Designing a minibinder against a GIY-YIG domain protein

The target is a GIY-YIG domain-containing protein from Planctomycetota, possibly a single domain of a longer chain.

Target sequence: MSFTYQLSYTKSGLFFKNLIWSRVTSNTGIYCLIIQLLQKYSITIGCLGTFCFPAGFYVYVGSAQNSLERRIERHLRRKKKTRWHVDYLLRYGQVIYVHTYAGKKDMECMLSNKIENIKNATAPVKGFGSSDCPCYSHLYFFRHFPMISRLKI

The starting binder has 68 residues and two helices: NKVEKIEKKMPQLFNELNKILRKELKIIKKNKKNKKIVKKAKKRMKIIQKKFKKKFKKLLKQLQQLQQ

Predicted starting complex, target first:
């Protein structure tokens, strides 16, 4: 399987993607975003409430049914209408890493469980991005940058 | 394997960059009313990000060469 790493630059800083290009033409996939917060913030997440988000790295798990690339590009844009829980976090954080996996929406929760099992993972918000599955959360906090590219699904 | 060894450098670079940027942000927070100090800290952050951009580009070039 070939991995393609891309470096992208925005006004807010440096980031890059880790994509599995053997499935680039696929309209479906699951993904992880690593979002960096450089400071502590108190953030209201839709109707879930207001939570403290310490500085560090946040892994968000999601899926795309129609266009994986377009979904990821939307997450990377600064100007967009709020639609998902992660949009509230992205007002304060910056995506610094993207990793995609071949798979369908039903594997999203399995990927989230694998992230939860990485050493020192914590979930700051119950129900974050997980309304359609039994997972506790699709958002996990790490003090140090987590290595997610080697997770097997 | 070679790809795995190079990929392990990625967390190290992100952790190092995070530490440096957070130090500059602490300086900015402590000195919000001193525009000269804030401007210098922001300039250092820009220089640091440019330096790390080169480091990430080098790492990606190595990964691409191994994955041909």

At the outset, the binder's first helix lies across a largely hydrophobic site that includes the target's Leu38, Phe57, Ile96 and Phe145, with Arg150 at one end. The second helix meets the target's Phe3, Tyr5, Leu7 and Phe16. All structures and changes in binding here are computed, and none is measured. Each trial mutates the binder and is compared with the template, the best design so far.

Does Pro11Lys + Leu63Asp leave binding intact? No, it is predicted to impair binding severely. In the template, the binder's Pro11 rests against the target's Phe145 and Met147, and its Leu63 against the target's Tyr5. The variant has no reliable placement. Both mutations put a charge into a nonpolar contact, where shedding water is costly, so either could be responsible.

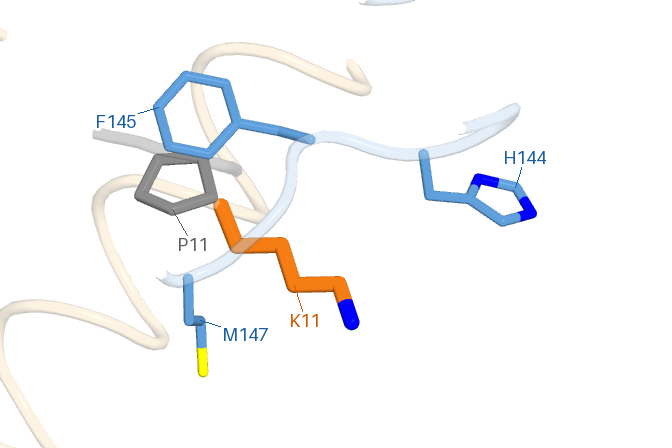
Pro11Lys beside the target's His144, Phe145 and Met147, with the old side chain gray, the new one orange and target residues blue. Here and below, any dashes link polar atoms that lie close in one sampled model; the text follows the consensus of the predictions, so the two can differ.

Can I order Pro11His + Leu60Tyr without worrying about losing binding? No, predicted binding drops sharply. The binder adopts a different pose: its position 11 leaves the target's Phe145 and Met147 for Leu38. Its position 60 leaves the target's Tyr5 and Leu7 for Tyr97, Phe145 and Met147, with a hydrogen bond to Ser149. The larger rings may not fit the original arrangement.

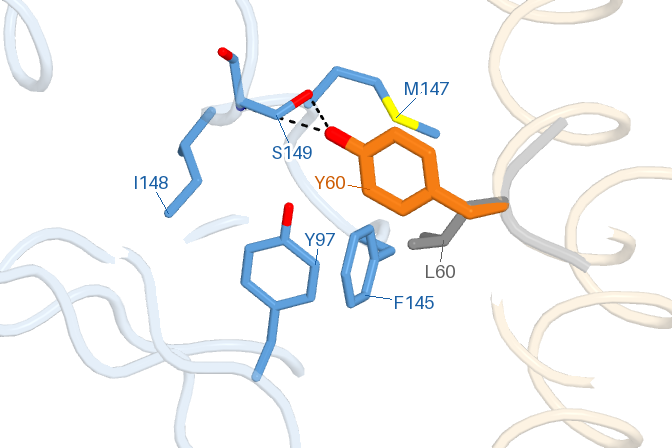
Leu60Tyr near the target's Tyr97, Phe145, Met147 and Ser149, with the old binder overlaid on the new pose.

I only have budget for variants that improve binding, so does Asn1Glu + Gln67Ile qualify? It doesn't; predicted binding goes down. The binder's Asn1 grazes the target's Arg150, but glutamate makes no lasting contact despite its complementary charge. At the binder's other end, position 67 moves from the target's Phe3 to Tyr5, while the binder's Met10 loses Tyr5. That exchange may be unfavorable.

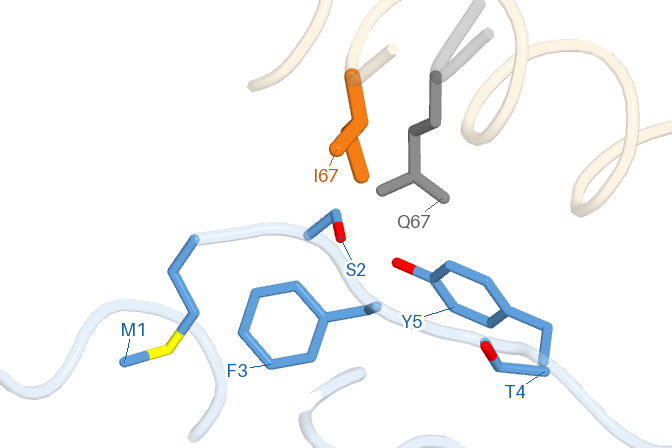
Gln67Ile beside the target's Phe3, Thr4 and Tyr5.

Does Glu7Trp + Pro11Met + Leu25His compromise recognition of the target? Yes, predicted recognition suffers badly, and no dependable pose emerges. Tryptophan cannot reproduce the binder's Glu7 salt bridge to the target's Arg150. Methionine lengthens the side chain facing the target's Phe145, and histidine brings polarity to the target's Leu38. Any of these could hurt.

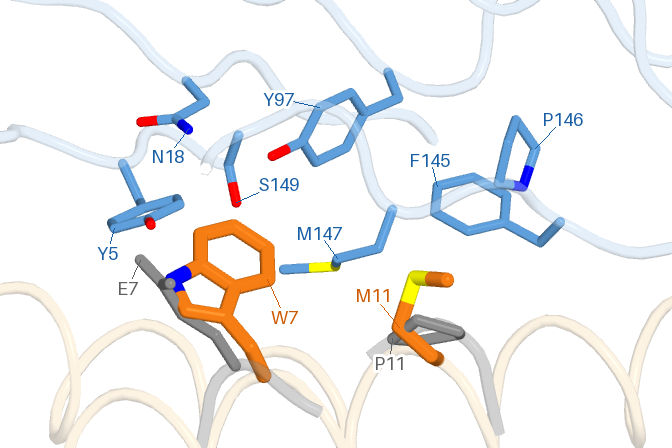
Glu7Trp + Pro11Met overlaid on the earlier pose, near the target's Tyr5, Phe145 and Met147.

Does binding rise after Val3Thr + Lys57Met + Leu60Phe? No, it is predicted to fall steeply, with the binder's placement uncertain. In the template, the binder's Val3 only brushes the target's Arg150, while its Lys57 and Leu60 share the target's Leu7, and Leu60 also meets Tyr5. A rigid phenyl ring may crowd that patch, though the three mutations cannot be separated.

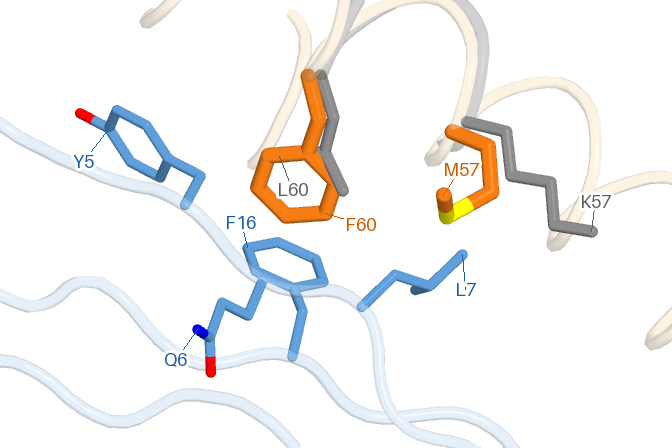
Lys57Met + Leu60Phe overlaid on the earlier pose, near the target's Tyr5, Leu7 and Phe16.

Would Glu7Tyr make a stronger or weaker binder? Much weaker, by prediction, and without a trustworthy pose. The binder's Glu7 lies against the target's Tyr5, hydrogen bonds to it and pairs with the target's Arg150. Tyrosine removes the charge and adds bulk. Because it is the only mutation, this template evidently depends on glutamate's charge, its fit, or both.

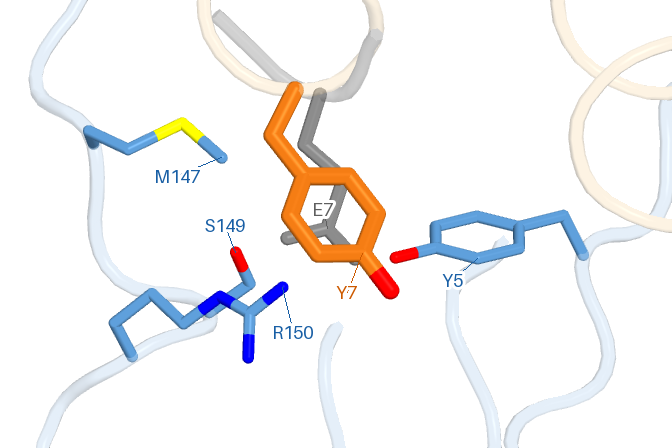
Glu7Tyr overlaid on the earlier pose, near the target's Tyr5, Ser149 and Arg150.

Does Glu7Asn + Pro11Phe + Arg22Met leave binding intact? No, the computed loss is large, and the binder finds no convincing position. Asparagine gives up the salt bridge to the target's Arg150, and phenylalanine may crowd the target's Phe145. Methionine cannot donate the hydrogen bond that the binder's Arg22 makes to the target's Leu38 backbone.

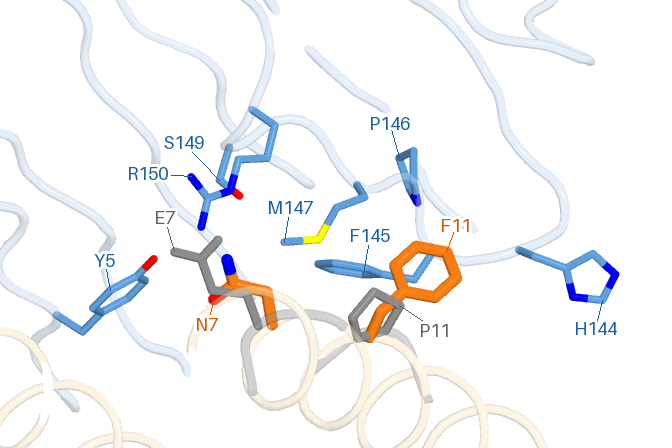
Glu7Asn + Pro11Phe overlaid on the earlier pose, near the target's Phe145, Met147 and Arg150.

Can I order Phe14Tyr + Arg22Leu + Leu60Phe without risking binding? No, binding is expected to drop heavily, and the pose is unresolved. The binder's Phe14 sits among the target's Phe16, Ile96 and Phe145, where an added hydroxyl might lack a partner. Leucine forfeits the hydrogen bond to the target's Leu38 backbone, and Leu60Phe again adds bulk beside the target's Tyr5. No single cause stands out.

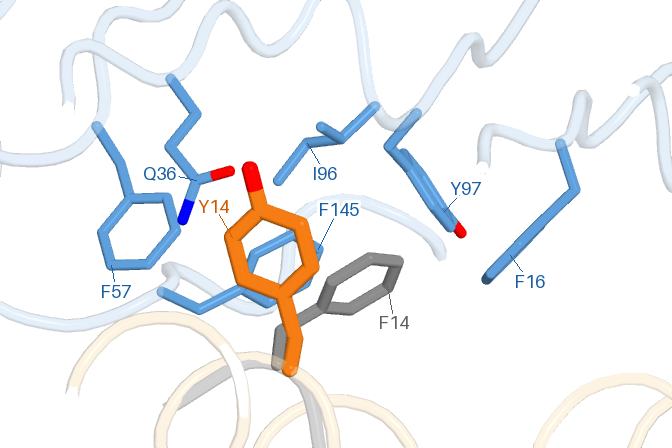
Phe14Tyr overlaid on the earlier pose, among the target's Phe16, Ile96 and Phe145.

On a budget for improvements only, does Met10Phe + Leu25Tyr qualify? It doesn't; modelled binding goes down, in a different pose. The binder's position 10 trades the target's Tyr5, Phe16 and Tyr97 for Phe57, Ile96 and Phe145. Its position 25 leaves the target's Leu38 and merely skims Leu7, Thr10 and Phe15. The added aromatic bulk seems to displace the helix.

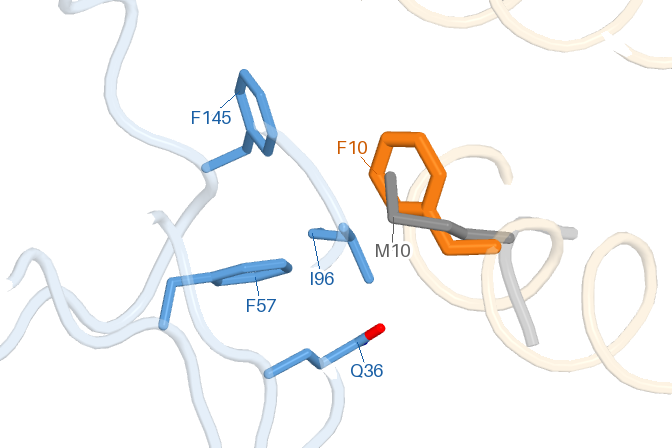
Met10Phe near the target's Phe57, Ile96 and Phe145, with the old binder overlaid on the new pose.

Does Pro11Ala compromise recognition of the target? No, predicted recognition improves, and this variant becomes the template. Alanine keeps the contact with the target's Phe145 but lets go of Met147. The pose shifts: the binder's Glu7 gains a hydrogen bond to the target's Ser149, while its Met10, Leu60 and Leu63 leave the target's Tyr5. Alanine probably helps by staying small while restoring the helical backbone hydrogen bond that proline cannot donate.

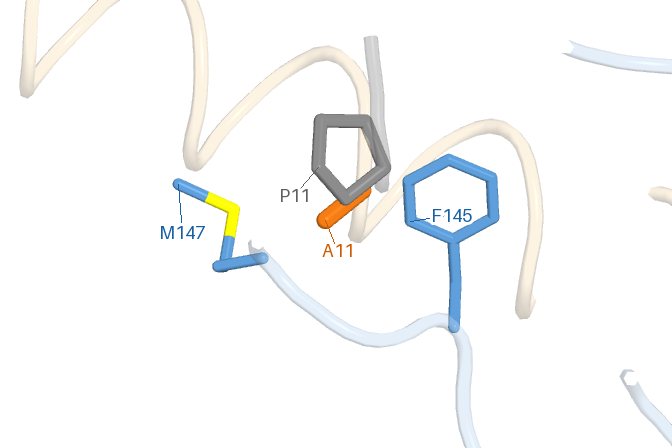
Pro11Ala beside the target's Phe145 and Met147.

Does binding rise after Leu25Val + Lys53Gly? Yes, it is predicted to rise, and both mutations enter the template. Valine keeps leucine's contacts with the target's Leu38 and Gln39. The binder's Lys53 only grazes the target's Tyr9, whereas glycine hydrogen bonds through its backbone to the target's Tyr5. As the pose shifts, the binder's Phe14 gains the target's Tyr97. Smaller side chains may allow closer seating, but neither mutation is tested alone.

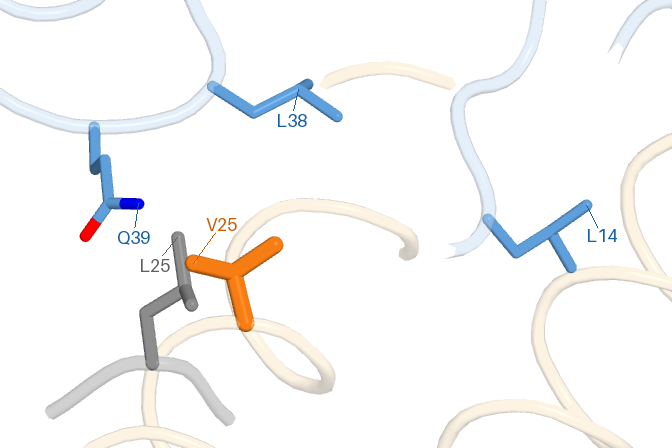
Leu25Val beside the target's Leu14, Leu38 and Gln39.

Would Glu4Leu make a stronger or weaker binder? Neither; predicted binding is comparable, so the template stays. Both side chains lie against the target's Arg150, although the binder's Ala11 loses the target's Phe145 in the variant. Arginine has a nonpolar stem that leucine can touch, which may explain why the acid is dispensable here.

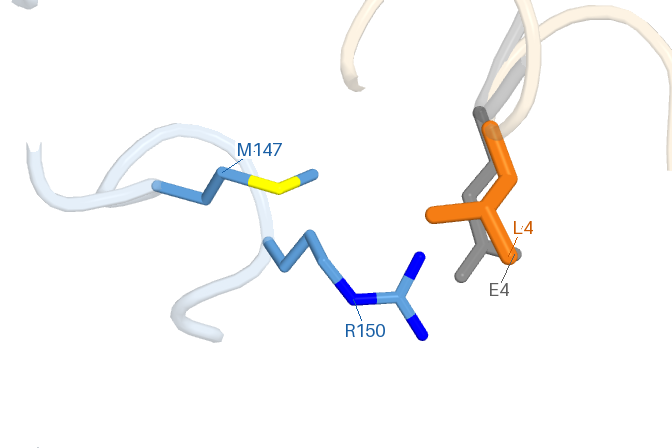
Glu4Leu beside the target's Met147 and Arg150.

Does Leu60Val + Gln64Ile leave binding intact? Yes, it is essentially untouched in the prediction, and the template is unchanged. The binder's position 60 exchanges the target's Phe3 and Ile20 for Tyr5. Its position 64 loses a faint contact with the target's Phe3, which the binder's Gln67 picks up. These gains and losses appear to cancel.

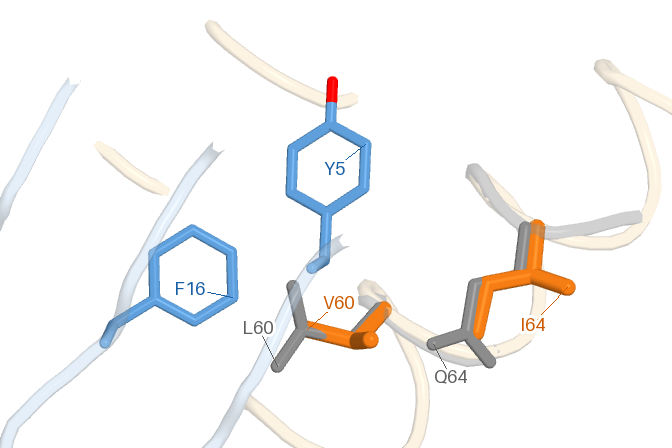
Leu60Val + Gln64Ile near the target's Tyr5 and Phe16, with the old binder overlaid on the new pose.

Can I order Gln49Arg without worrying about losing binding? Yes, predicted binding holds steady, though the variant is not adopted. The binder's Gln49 rests on the target's Phe16, while arginine only brushes the target's Leu14, Leu38 and Gln94. Both side chains are polar and flexible, and the lost contact apparently contributes little in this template.

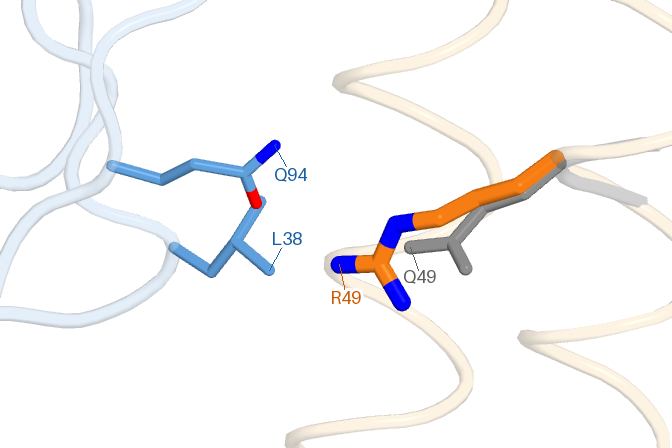
Gln49Arg near the target's Leu38 and Gln94, with the old binder overlaid on the new pose.

If I can only pay for improvements, does Glu7Tyr + Met10Ala + Leu60Gln qualify? It qualifies; predicted binding goes up, and all three join the template. The binder's position 7 gives up its salt bridge to the target's Arg150 and hydrogen bond to Ser149. Tyrosine instead nestles against the target's Trp21, His99, Met147 and Ser149, and hydrogen bonds to the Trp21 backbone. The binder's position 10, formerly grazing the target's Ile20, now meets Trp21. Glutamine replaces leucine's contacts with the target's Phe3 and Ile20 by touching Asn18 and Trp21 and hydrogen bonding to the backbone of Asn18 and Ile20.

In the shifted pose, the binder's Phe14 also reaches the target's Trp21 and its Asn15 rests on the target's Phe145, although its Lys8 approaches the target's similarly charged Arg150. Glu7Tyr alone is strongly unfavorable in the starting design, so its effect seems to depend on context. Alanine may make room for the target's tryptophan, but the credit belongs to the combination.

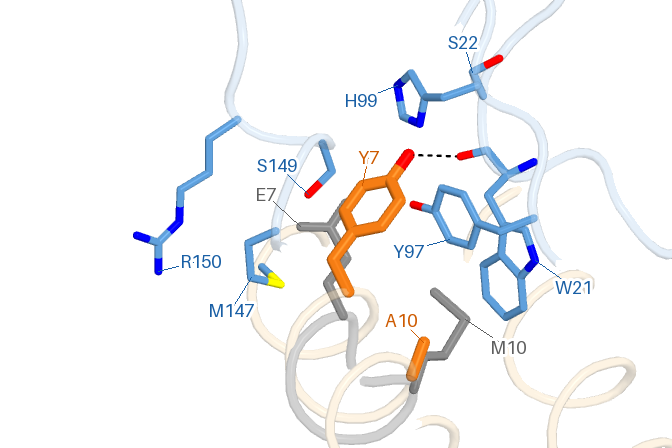
Glu7Tyr + Met10Ala beside the target's Trp21, His99, Met147 and Ser149.

Does Ala11Lys + Val25Ile compromise recognition of the target? Yes, severely in the prediction, with no reliable pose. Lysine puts a long, charged chain where alanine meets the target's Phe145, and isoleucine enlarges the side chain beside the target's Leu38 and Gln39. Lysine is the likelier culprit, since every variant with a large residue at binder position 11 fares poorly, though always alongside other mutations.

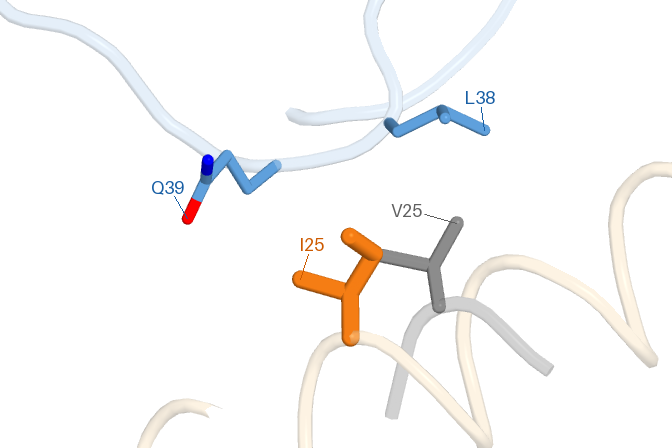
Val25Ile beside the target's Leu38 and Gln39.

Does binding rise after Asn15Asp + Asn18Thr + Leu59Ala? No, computed binding falls sharply. Aspartate keeps a hydrogen bond to the target's Phe145 backbone but leans on His144 instead of Phe145. Threonine preserves the hydrogen bond to the target's Gln36 and the contact with Phe57. Alanine loses leucine's hold on the target's Trp21, plausibly the costliest change. The shifted pose's new hydrogen bond, from the binder's Lys29 to the target's Gln39, does not appear to compensate.

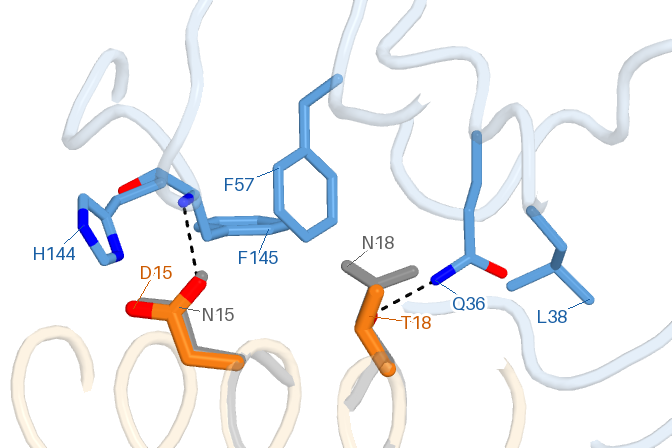
Asn15Asp + Asn18Thr near the target's Gln36, Phe57, His144 and Phe145, with the old binder overlaid on the new pose.

Would Leu21Phe make a stronger or weaker binder? Far weaker, according to the prediction. Phenylalanine retains leucine's contact with the target's Leu38 and adds Tyr9, but the pose shifts. The binder's Tyr7 loses the target's Met147 and Trp21, including the backbone hydrogen bond. A larger ring here seems to lever the helix away from contacts several turns off.

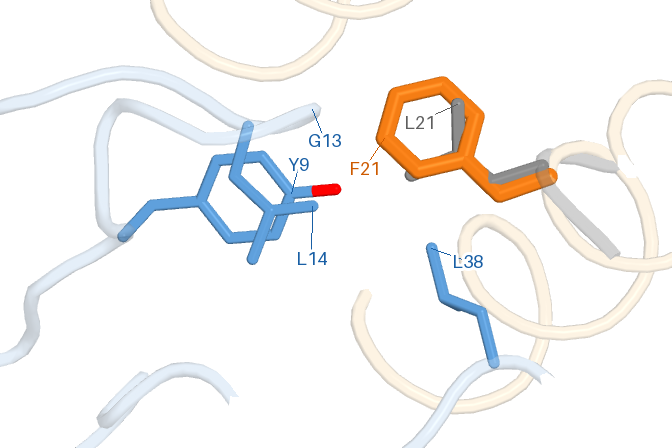
Leu21Phe near the target's Tyr9, Leu14 and Leu38, with the old binder overlaid on the new pose.

Does Ile28Trp + Gln49Leu leave binding intact? No, it is predicted to impair binding greatly. The binder's position 28 makes no lasting target contact before or after, while its position 49 moves from the target's Tyr5 to Phe16. The shifted binder gains contacts with the target's Thr4, Leu14 and Phe16, but its Tyr7 loses the target's Trp21 and His99. Added hydrophobicity may favor a poorer seating, though the contacts do not reveal which mutation drives it.

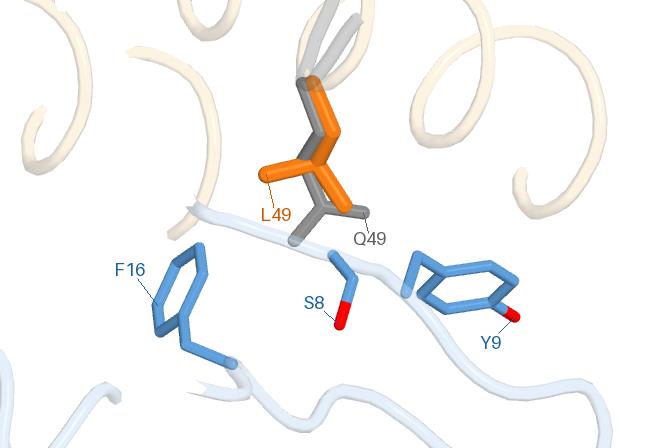
Gln49Leu near the target's Ser8, Tyr9 and Phe16, with the old binder overlaid on the new pose.

The best design overall carries Glu7Tyr + Met10Ala + Pro11Ala + Leu25Val + Lys53Gly + Leu60Gln. It is predicted to bind far better than the start, with a confidently modelled interface.

Final sequence: NKVEKIYKKAAQLFNELNKILRKEVKIIKKNKKNKKIVKKAKKRMKIIQKKFGKKFKKLQKQLQQLQQ

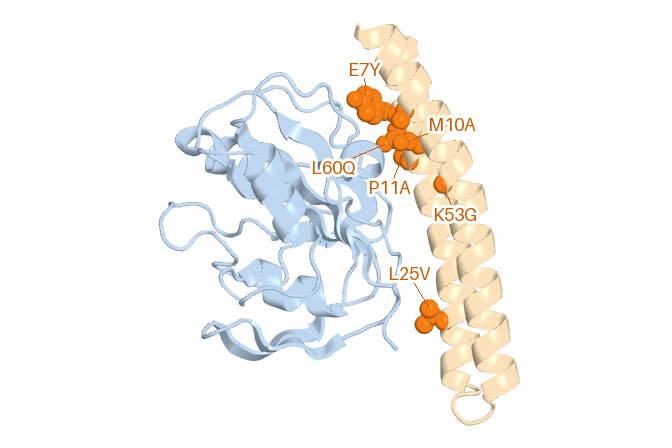
The final complex, with the target pale blue, the binder pale orange and side chains that differ from the start as orange spheres.

The predictions favor a binder that surrounds the target's Trp21. The binder's Tyr7 and Gln60 touch it and hydrogen bond to that loop's backbone, a small Ala10 sits alongside, and Phe14, Phe56, Leu59 and Leu63 supply nonpolar surface. Tyr7 is favored only in this setting; the starting design prefers glutamate.

Along the first helix, the predictions favor the binder's small Ala11 against the target's Phe145, its aromatic Phe14 against the target's Ile96, Tyr97 and Phe145, and its aliphatic Leu21 and Val25 against the target's Leu38. The binder's Asn15, Asn18 and Arg22 provide hydrogen bonds to the target's Phe145 backbone, Gln36 and Leu38 backbone, respectively, though none is tested alone. Binder position 4 appears tolerant.

The predictions argue against proline at binder position 11 and an aromatic ring at 21. Less certainly, because the mutations come in groups, they disfavor large or charged residues at 11, rings at 25 and 60, and trimming Leu59. Above all, they disfavor new hydrophobic contacts that pull the binder's Tyr7 away from the target's Trp21.